Interface mutations in a minibinder against V-type ATP synthase subunit F

The target is subunit F of a bacterial V-type ATP synthase, part of the enzyme's central stalk. Its binding site is a largely hydrophobic surface of strands and adjoining loops, bordered by helices that carry several charged side chains. The binder is a 90-residue protein that meets this site with three helices and a loop. All structures and changes in binding described here are computed predictions, not measurements.

Target sequence: MNTFDIAIVGPRDAVIGFKALGLRALDVTDSNKAVQALYDLKAETVKGEDGEERPKYAIIFIIESLARAIPENDYRKLAAAALPAIIALPGPSGTTGFGITRLGQIVEKAIGSNILKAT

Starting binder sequence: SAREAVRRLIEERRELRRRLGIRQPRELVEEKVRAFRSFMELAIRVAERVAKYLGVTPEDVDAEILAQAFGGLLTEEEFEELLEEFRRRR

This is the structural model for those sequences.
């Protein structure tokens, strides 16, 4: 049985489908509110068998357009503990060159050129 | 190669943590790995949904998720072992 939860933060259209998978979905479109949502989720704890508090979430996914706007100081504070892990994902409107797009671009360059790119 | 692409993602995350002064001692990293394994099936379903929206393979999403979570915190062998575990459970 999974003893942790997973959350996702982003615009409704990006996060609503993950709610059906069992994730805690927070509908957020503003970058300042996204940072606050991350702090709120990080602050959620549960008690373990020993009575010690531990983080409720193992992972907080955040839609990459919001992740890009996180100030470095806030990211440092949010990432100071090992859990939750904060992981940026592209939304259904497509990639903006974050993570997954970069991996795809690296693989394409290793195998061949990305001929579909406009200059 | 795909292996070189994953190494680049790992290096980017390592440098980010170094620049920001983010340190996670080995015992906390091990706790993080155990937590990750306890919900790996859910993380796989997340990766599949993202891959569907983007038209990429779920394996690319797996690699990005693990690189963001663990890049620079695990040895190459440990990281590849987790990545292979994702592939096997899929």
């Amino acid at each position: 049985m999974n003893t942790f939860d997973i959350a996702i933060v982003g615009p409704r259209d990006a996060v609503i489908g993950f709610k059906a998978l069992g994730l805690r979905a927070l509908d957020v479109t503003d970058s300042n509110k996204a940072v606050q949502a991350l702090y709120d989720l990080k602050a959620e704890t549960v008690k373990g068998e020993d009575g010690e508090e531990r983080p409720k979430y193992a992972i907080i996914f955040i839609i990459e357009s919001l992740a890009r706007a996180i100030p470095e100081n806030d990211y440092r504070k949010l990432a100071a503990a090992a859990l939750p892990a904060i992981i940026a994902l592209p939304g259904p409107s497509g990639t903006t060159g974050f993570g997954i797009t970069r991996l795809g671009q690296i693989v394409e360059k290793a195998i061949g050129s990305n001929i579909l790119k406009a200059t | 190669s795909a292996r070189e692409a994953v190494r680049r993602l790992i290096e980017e995350r390592r440098e980010l943590r170094r620049r920001l002064g983010i340190r996670q001692p080995r015992e906390l990293v091990e706790e993080k790995v155990r937590a990750f394994r306890s919900f790996m099936e859910l993380a796989i379903r997340v990766a599949e949904r993202v891959a569907k929206y983007l038209g990429v393979t779920p394996e690319d999403v797996d690699a990005e998720i693990l690189a963001q979570a663990f890049g620079g915190l695990l040895t190459e062998e440990e990281f590849e072992e987790l990545l292979e575990e994702f592939r096997r459970r899929r």

In the starting model, the binder's first helix lies against target Glu72, Tyr75, Arg102 and Leu103, and the following loop reaches target Ala79, Ala81 and Ala82. The second helix runs across the target from Leu83 and Phe4, past Ile6 and Phe18, to Pro92, while the third meets target Ile87 and Ala88. Each mutant is made from and compared with the template, the best design so far.

The first mutant combines A5E and Q68A, and its predicted hold on the target is far looser. In the template, binder Ala5 rests against target Leu103, while binder Gln68 contacts target Ile87 and Ala88 and hydrogen bonds to the latter's backbone. The mutant cannot be placed reliably on the target. A charge beside a leucine or the loss of that hydrogen bond could be responsible, but the two effects cannot be separated.

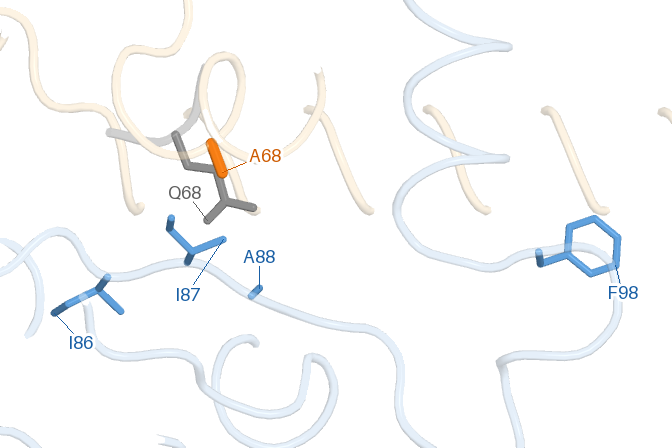
The Q68A site near target Ile87 and Ala88, with the old side chain in gray, the new one in orange and target residues in blue. These views use one predicted model apiece and draw its polar contacts as dashes; the text goes by what most predictions agree on, which may be fewer bonds.

The computed verdict on L16V with D60W is greatly reduced binding. Binder Leu16 originally lies against target Tyr75, whereas binder Asp60 has no consistent partner. Valine has less reach than leucine and is less suited to a helix, and tryptophan adds considerable bulk. With no dependable model of the mutant complex, either remains a possible cause.

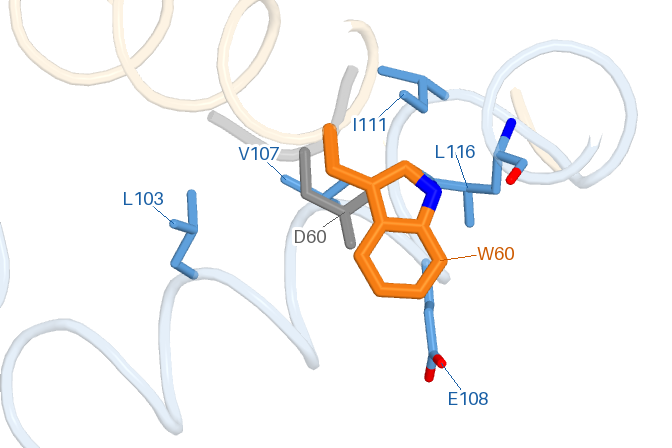
The D60W site with target Leu103, Val107 and Ile111.

In the mutant carrying L42G and V46I, predicted target binding is diminished. Binder Leu42 spans target Ile6, Leu21 and Leu23, of which glycine only grazes Ile6. Binder Ile46 keeps the valine's contacts with target Phe18, Leu23 and Phe61 and adds Leu89, but the binder shifts and loses interactions elsewhere. Glycine plausibly leaves a gap and loosens the helix, although crowding by isoleucine cannot be excluded.

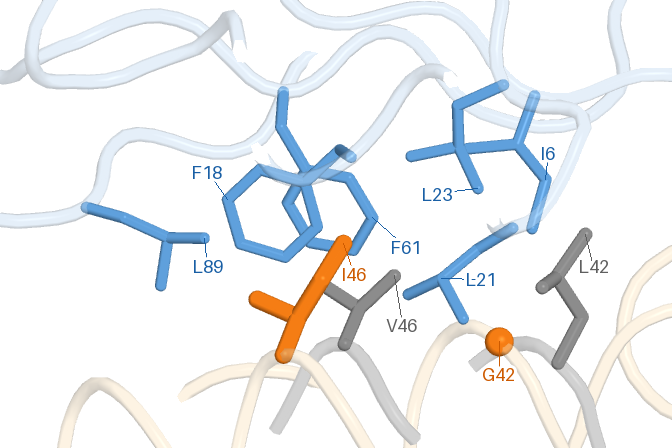
L42G and V46I among target Ile6, Phe18, Leu21, Leu23, Phe61 and Leu89.

In comparison to the template, the binder carrying Q24K shows a large loss of predicted affinity. Gln24, in the binder's loop, touches target Ala82 and hydrogen bonds to the backbone of target Ala81. The lysine mutant finds no convincing bound arrangement. One interpretation is that a positive charge is poorly accommodated against this alanine-rich stretch.

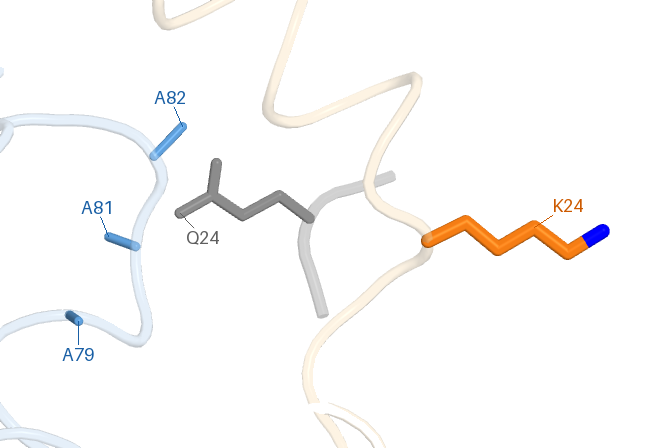
Q24K laid onto the template's pose, beside target Ala79, Ala81 and Ala82.

With L28E and R49F, both in the second helix, engagement with the target is expected to intensify. Binder Phe49 retains the arginine's contacts with target Gly17 and Phe18 and takes over target Leu21 from binder Leu42 and Arg45. Binder Tyr53 also gains contact with target Phe18. Binder Glu28, like the leucine before it, only brushes the target loop around Ala82. An aromatic ring on a nonpolar patch is the more evident explanation, but neither mutation is tested alone. Both pass into the new template.

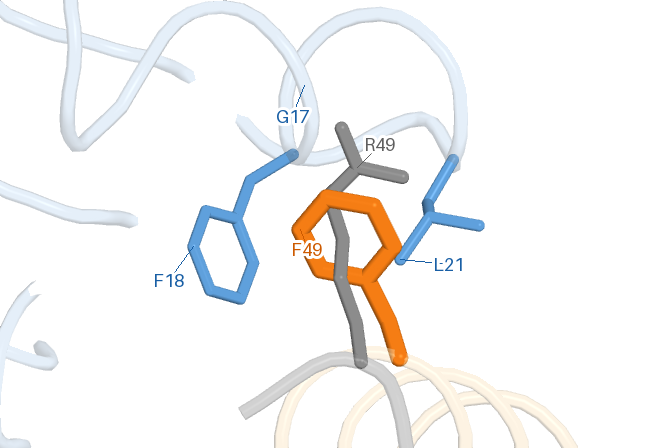
R49F beside target Gly17, Phe18 and Leu21.

The next change is A35S, and its modelled effect is a much looser hold on the target. Binder Ala35, in the second helix, sets its methyl group against target Phe4 and Leu83. No reliable complex emerges with serine, perhaps because its hydroxyl would have to shed water without finding a partner between these hydrophobic side chains.

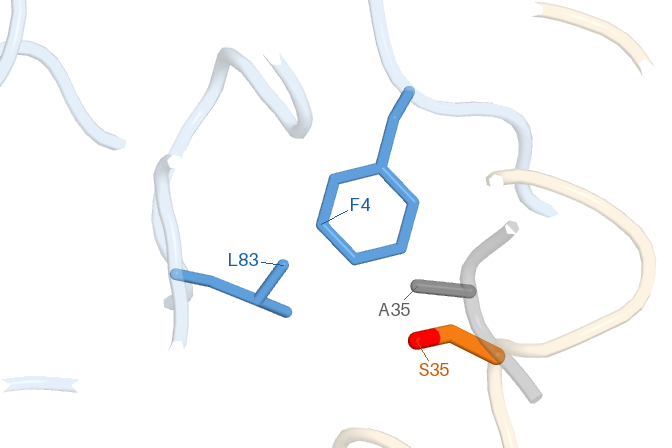
A35S superimposed on the template's pose, with target Phe4 and Leu83.

For L20H, the predicted verdict is reduced binding. Leu20, at the end of the binder's first helix, touches target Glu72 and Tyr75, and histidine keeps only the former. The binder shifts, exchanging the salt bridge between its Arg19 and target Glu72 for one between its Glu12 and target Arg102. Binder Arg8 also approaches the similarly charged target Lys109. The flat, polar ring appears to be a poor substitute for leucine against the tyrosine.

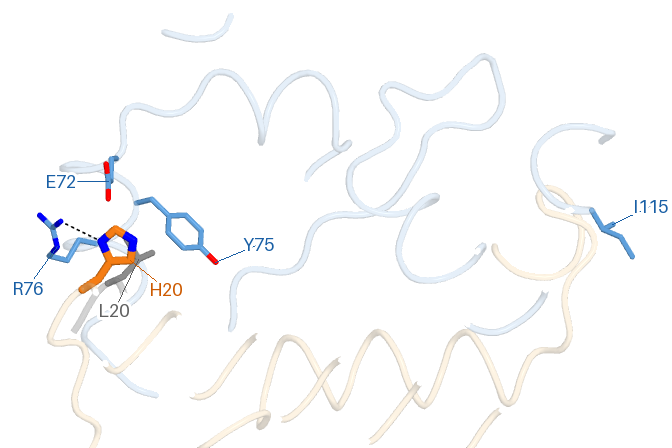
L20H with target Glu72, Tyr75 and Arg76.

In mutant L20A, computed binding is diminished. Alanine makes no lasting contact with the target, and two neighbouring interactions disappear: the salt bridge from binder Arg19 to target Glu72, and the packing of binder Ile22 against target Arg76. Together with the histidine result, this suggests that position 20 needs reach as well as nonpolar character to seat this end of the helix.

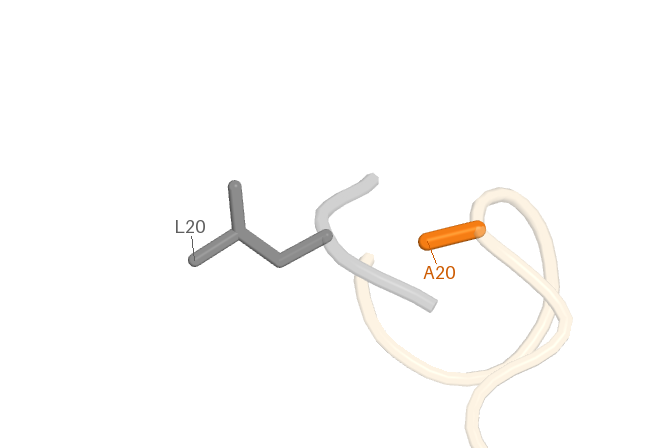
L20A with the old binder laid onto the new pose and no target residue near enough to draw.

Relative to the template, the binder carrying A35F shows a steep loss of expected affinity. The alanine's fit against target Phe4 and Leu83 gives way to a complex too uncertain to interpret. Phenylalanine is hydrophobic, so the likely difficulty is its size. Read alongside A35S, the result points to a close approach with room for little more than a methyl group.

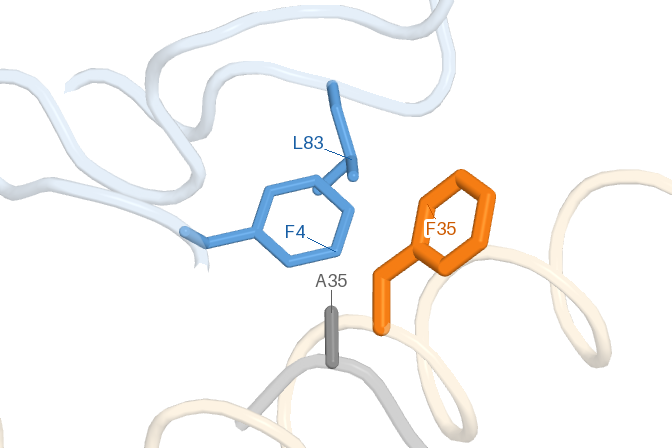
A35F beside target Phe4 and Leu83.

With L20E and F36S together, engagement is predicted to fade sharply. Binder Glu20 forms a salt bridge with target Arg76, but it sits near the negative charge of target Glu72 and lacks the leucine's contact with target Tyr75. In the second helix, binder Phe36 covers target Ile59 and Ala85, whereas serine engages neither. The binder moves, and its Ser38 picks up contacts at target Thr3 and Phe4. Both mutations remove hydrophobic packing, and their separate shares are unknown.

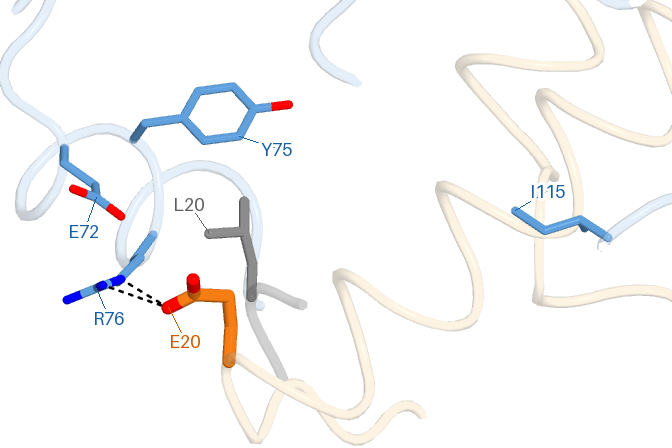
The L20E site with target Glu72, Tyr75 and Arg76.

The change D60H leaves the predicted hold neither tighter nor looser. Asp60, in the binder's third helix, only skims target Ile100, and histidine has no regular partner. Contact between binder Glu64 and target Leu103 lapses without evident cost. The position seems peripheral, at least for side chains of this size, and the template keeps aspartate.

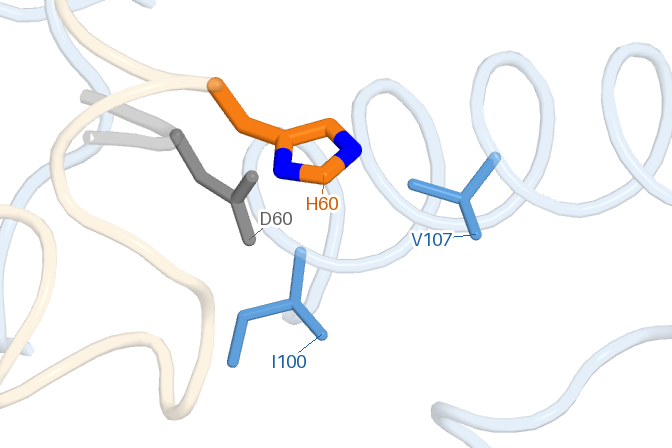
D60H with target Ile100 and Val107.

The modelled verdict on A43L is improved binding. Ala43, in the middle of the binder's second helix, scarcely reaches target Ile6, while leucine settles against both Ile6 and Ile59 on the target's strands. Binder Gln24 also adds packing against target Ala81. The larger aliphatic side chain probably fills space that alanine leaves empty, and Leu43 joins the template.

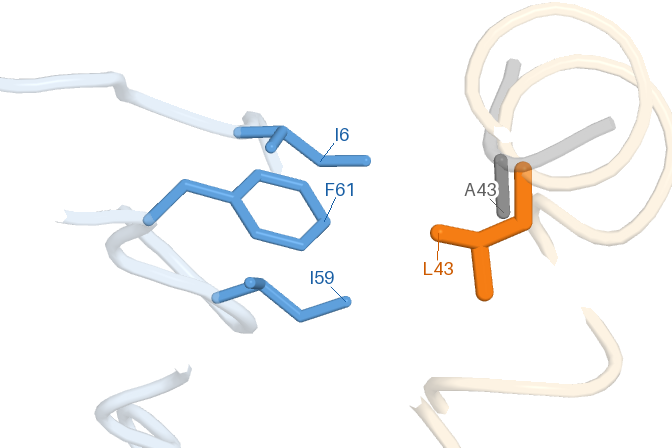
A43L among target Ile6, Ile59 and Phe61.

In mutant A2P, predicted binding is preserved. Neither residue makes a persistent target contact from the start of the binder's first helix, although the binder's placement shifts. Proline is usually tolerated in the first turn of a helix, which may explain why it costs nothing apparent here. The mutation is not retained.

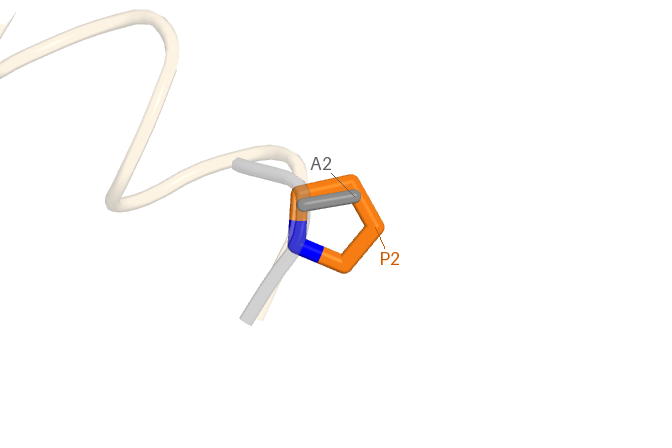
A2P with the old binder superimposed on the new pose and no target residue within drawing range.

Compared with the template, the binder carrying Q24V shows essentially no change in computed affinity. Binder Gln24 now hydrogen bonds to the backbone of target Ala79 and Ala81, and valine gives up both bonds while staying against target Ala82. These bonds therefore seem dispensable, which makes lysine's charge or length the likelier problem in Q24K, though that mutant has an earlier template. Glutamine stays.

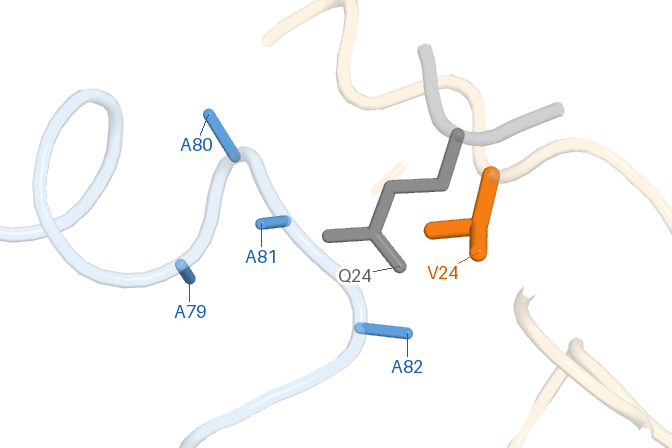
Q24V beside target Ala79, Ala80, Ala81 and Ala82.

The F39L mutant's engagement with the target is predicted to intensify. Binder Phe39 contacts target Phe4, Ile6, Ala58 and Ile59, and leucine keeps only the first two. Elsewhere, however, binder Leu20, Lys32 and Phe36 gain contacts with target Arg76, Ala85 and Ile87, respectively. The smaller side chain may let the second helix settle more closely, particularly with binder Leu43 one turn away. Leu39 is carried forward.

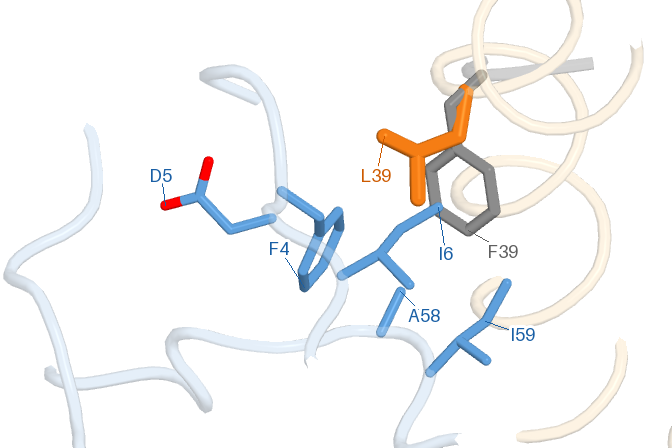
F39L with target Phe4, Ile6, Ala58 and Ile59.

With the change Y53M, the modelled hold is about as tight as before. Tyr53, late in the binder's second helix, lies against target Phe18 and the loop from Pro90 to Pro92, and hydrogen bonds to the backbone of target Pro90. Methionine only grazes that proline, and the binder shifts. The contacts do not explain why so much can be lost without penalty. The template keeps tyrosine.

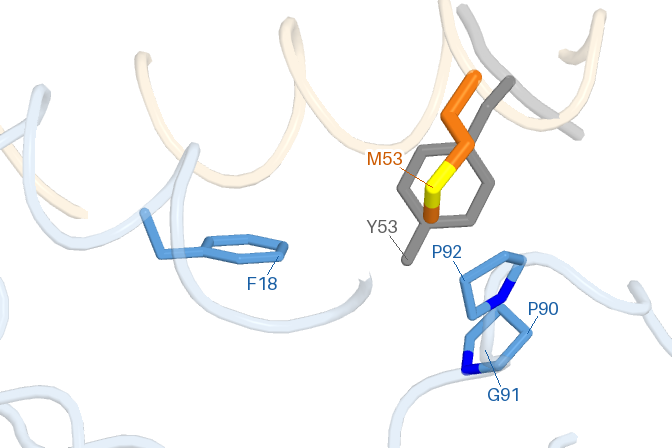
Y53M beside target Phe18, Pro90, Gly91 and Pro92.

For Q24I with L42K, the computed verdict is unchanged binding. Binder Ile24, like valine, touches target Ala82 without the glutamine's hydrogen bonds. Binder Lys42 preserves the leucine's packing against target Ile6 and Leu23 and adds a hydrogen bond to the backbone of target Gly22, so its long hydrocarbon stem may supply what glycine cannot. Meanwhile, binder Val46 and Tyr53 lose contact with target Phe18, and binder Glu28 loses a hydrogen bond to target Ala82. Gains and losses may cancel, and neither mutation is kept.

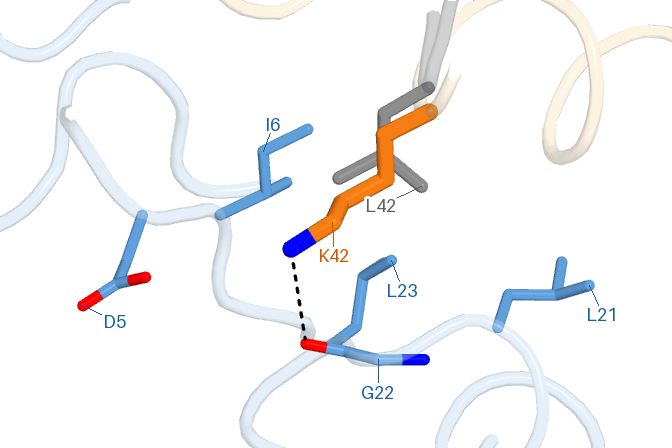
The L42K site with target Ile6, Gly22 and Leu23.

The best design in the series carries L28E, F39L, A43L and R49F, all in the second helix. Its interface is modelled with confidence, and its predicted binding is far better than that of the starting binder.

Final binder sequence: SAREAVRRLIEERRELRRRLGIRQPREEVEEKVRAFRSLMELLIRVAEFVAKYLGVTPEDVDAEILAQAFGGLLTEEEFEELLEEFRRRR

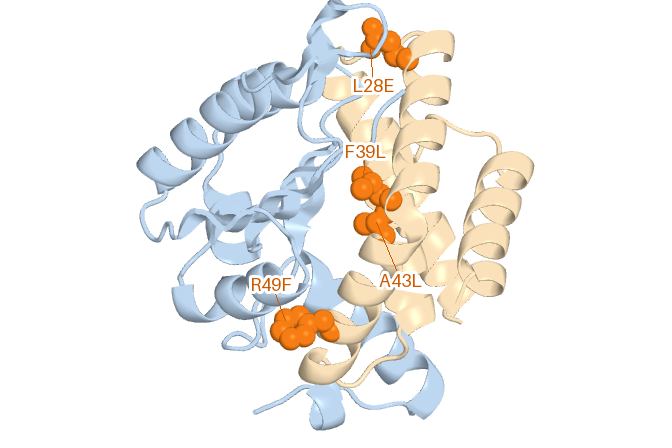
The whole final complex, with the target in pale blue, the binder in pale orange and side chains that differ from the start as orange spheres.

Against this target, the predictions favor a binder whose second helix presents a hydrophobic face with side chains sized to the surface beneath. Binder Ala35 suits the close approach to target Phe4 and Leu83, and leucines at binder positions 39 and 43 suit the strands around target Ile6. Paired mutations give less direct support for binder Phe36 against target Ile59, for binder Phe49 against target Phe18 and Leu21, and for a long side chain at binder position 42. In the first helix, binder Leu20 is preferred against target Tyr75. Binder Ala5, Leu16 and Gln68 are prudent to keep, although their individual contributions are unresolved.

The predictions leave more freedom at the margins, accepting proline at binder position 2, valine or isoleucine at 24, methionine at 53 and histidine at 60. They disfavor lysine at 24, a polar or bulky residue at 35, a short or polar residue at 20, and combinations that strip packing from 36 or 42. Overall, they favor a good fit along the whole helix over the largest possible side chain at each position.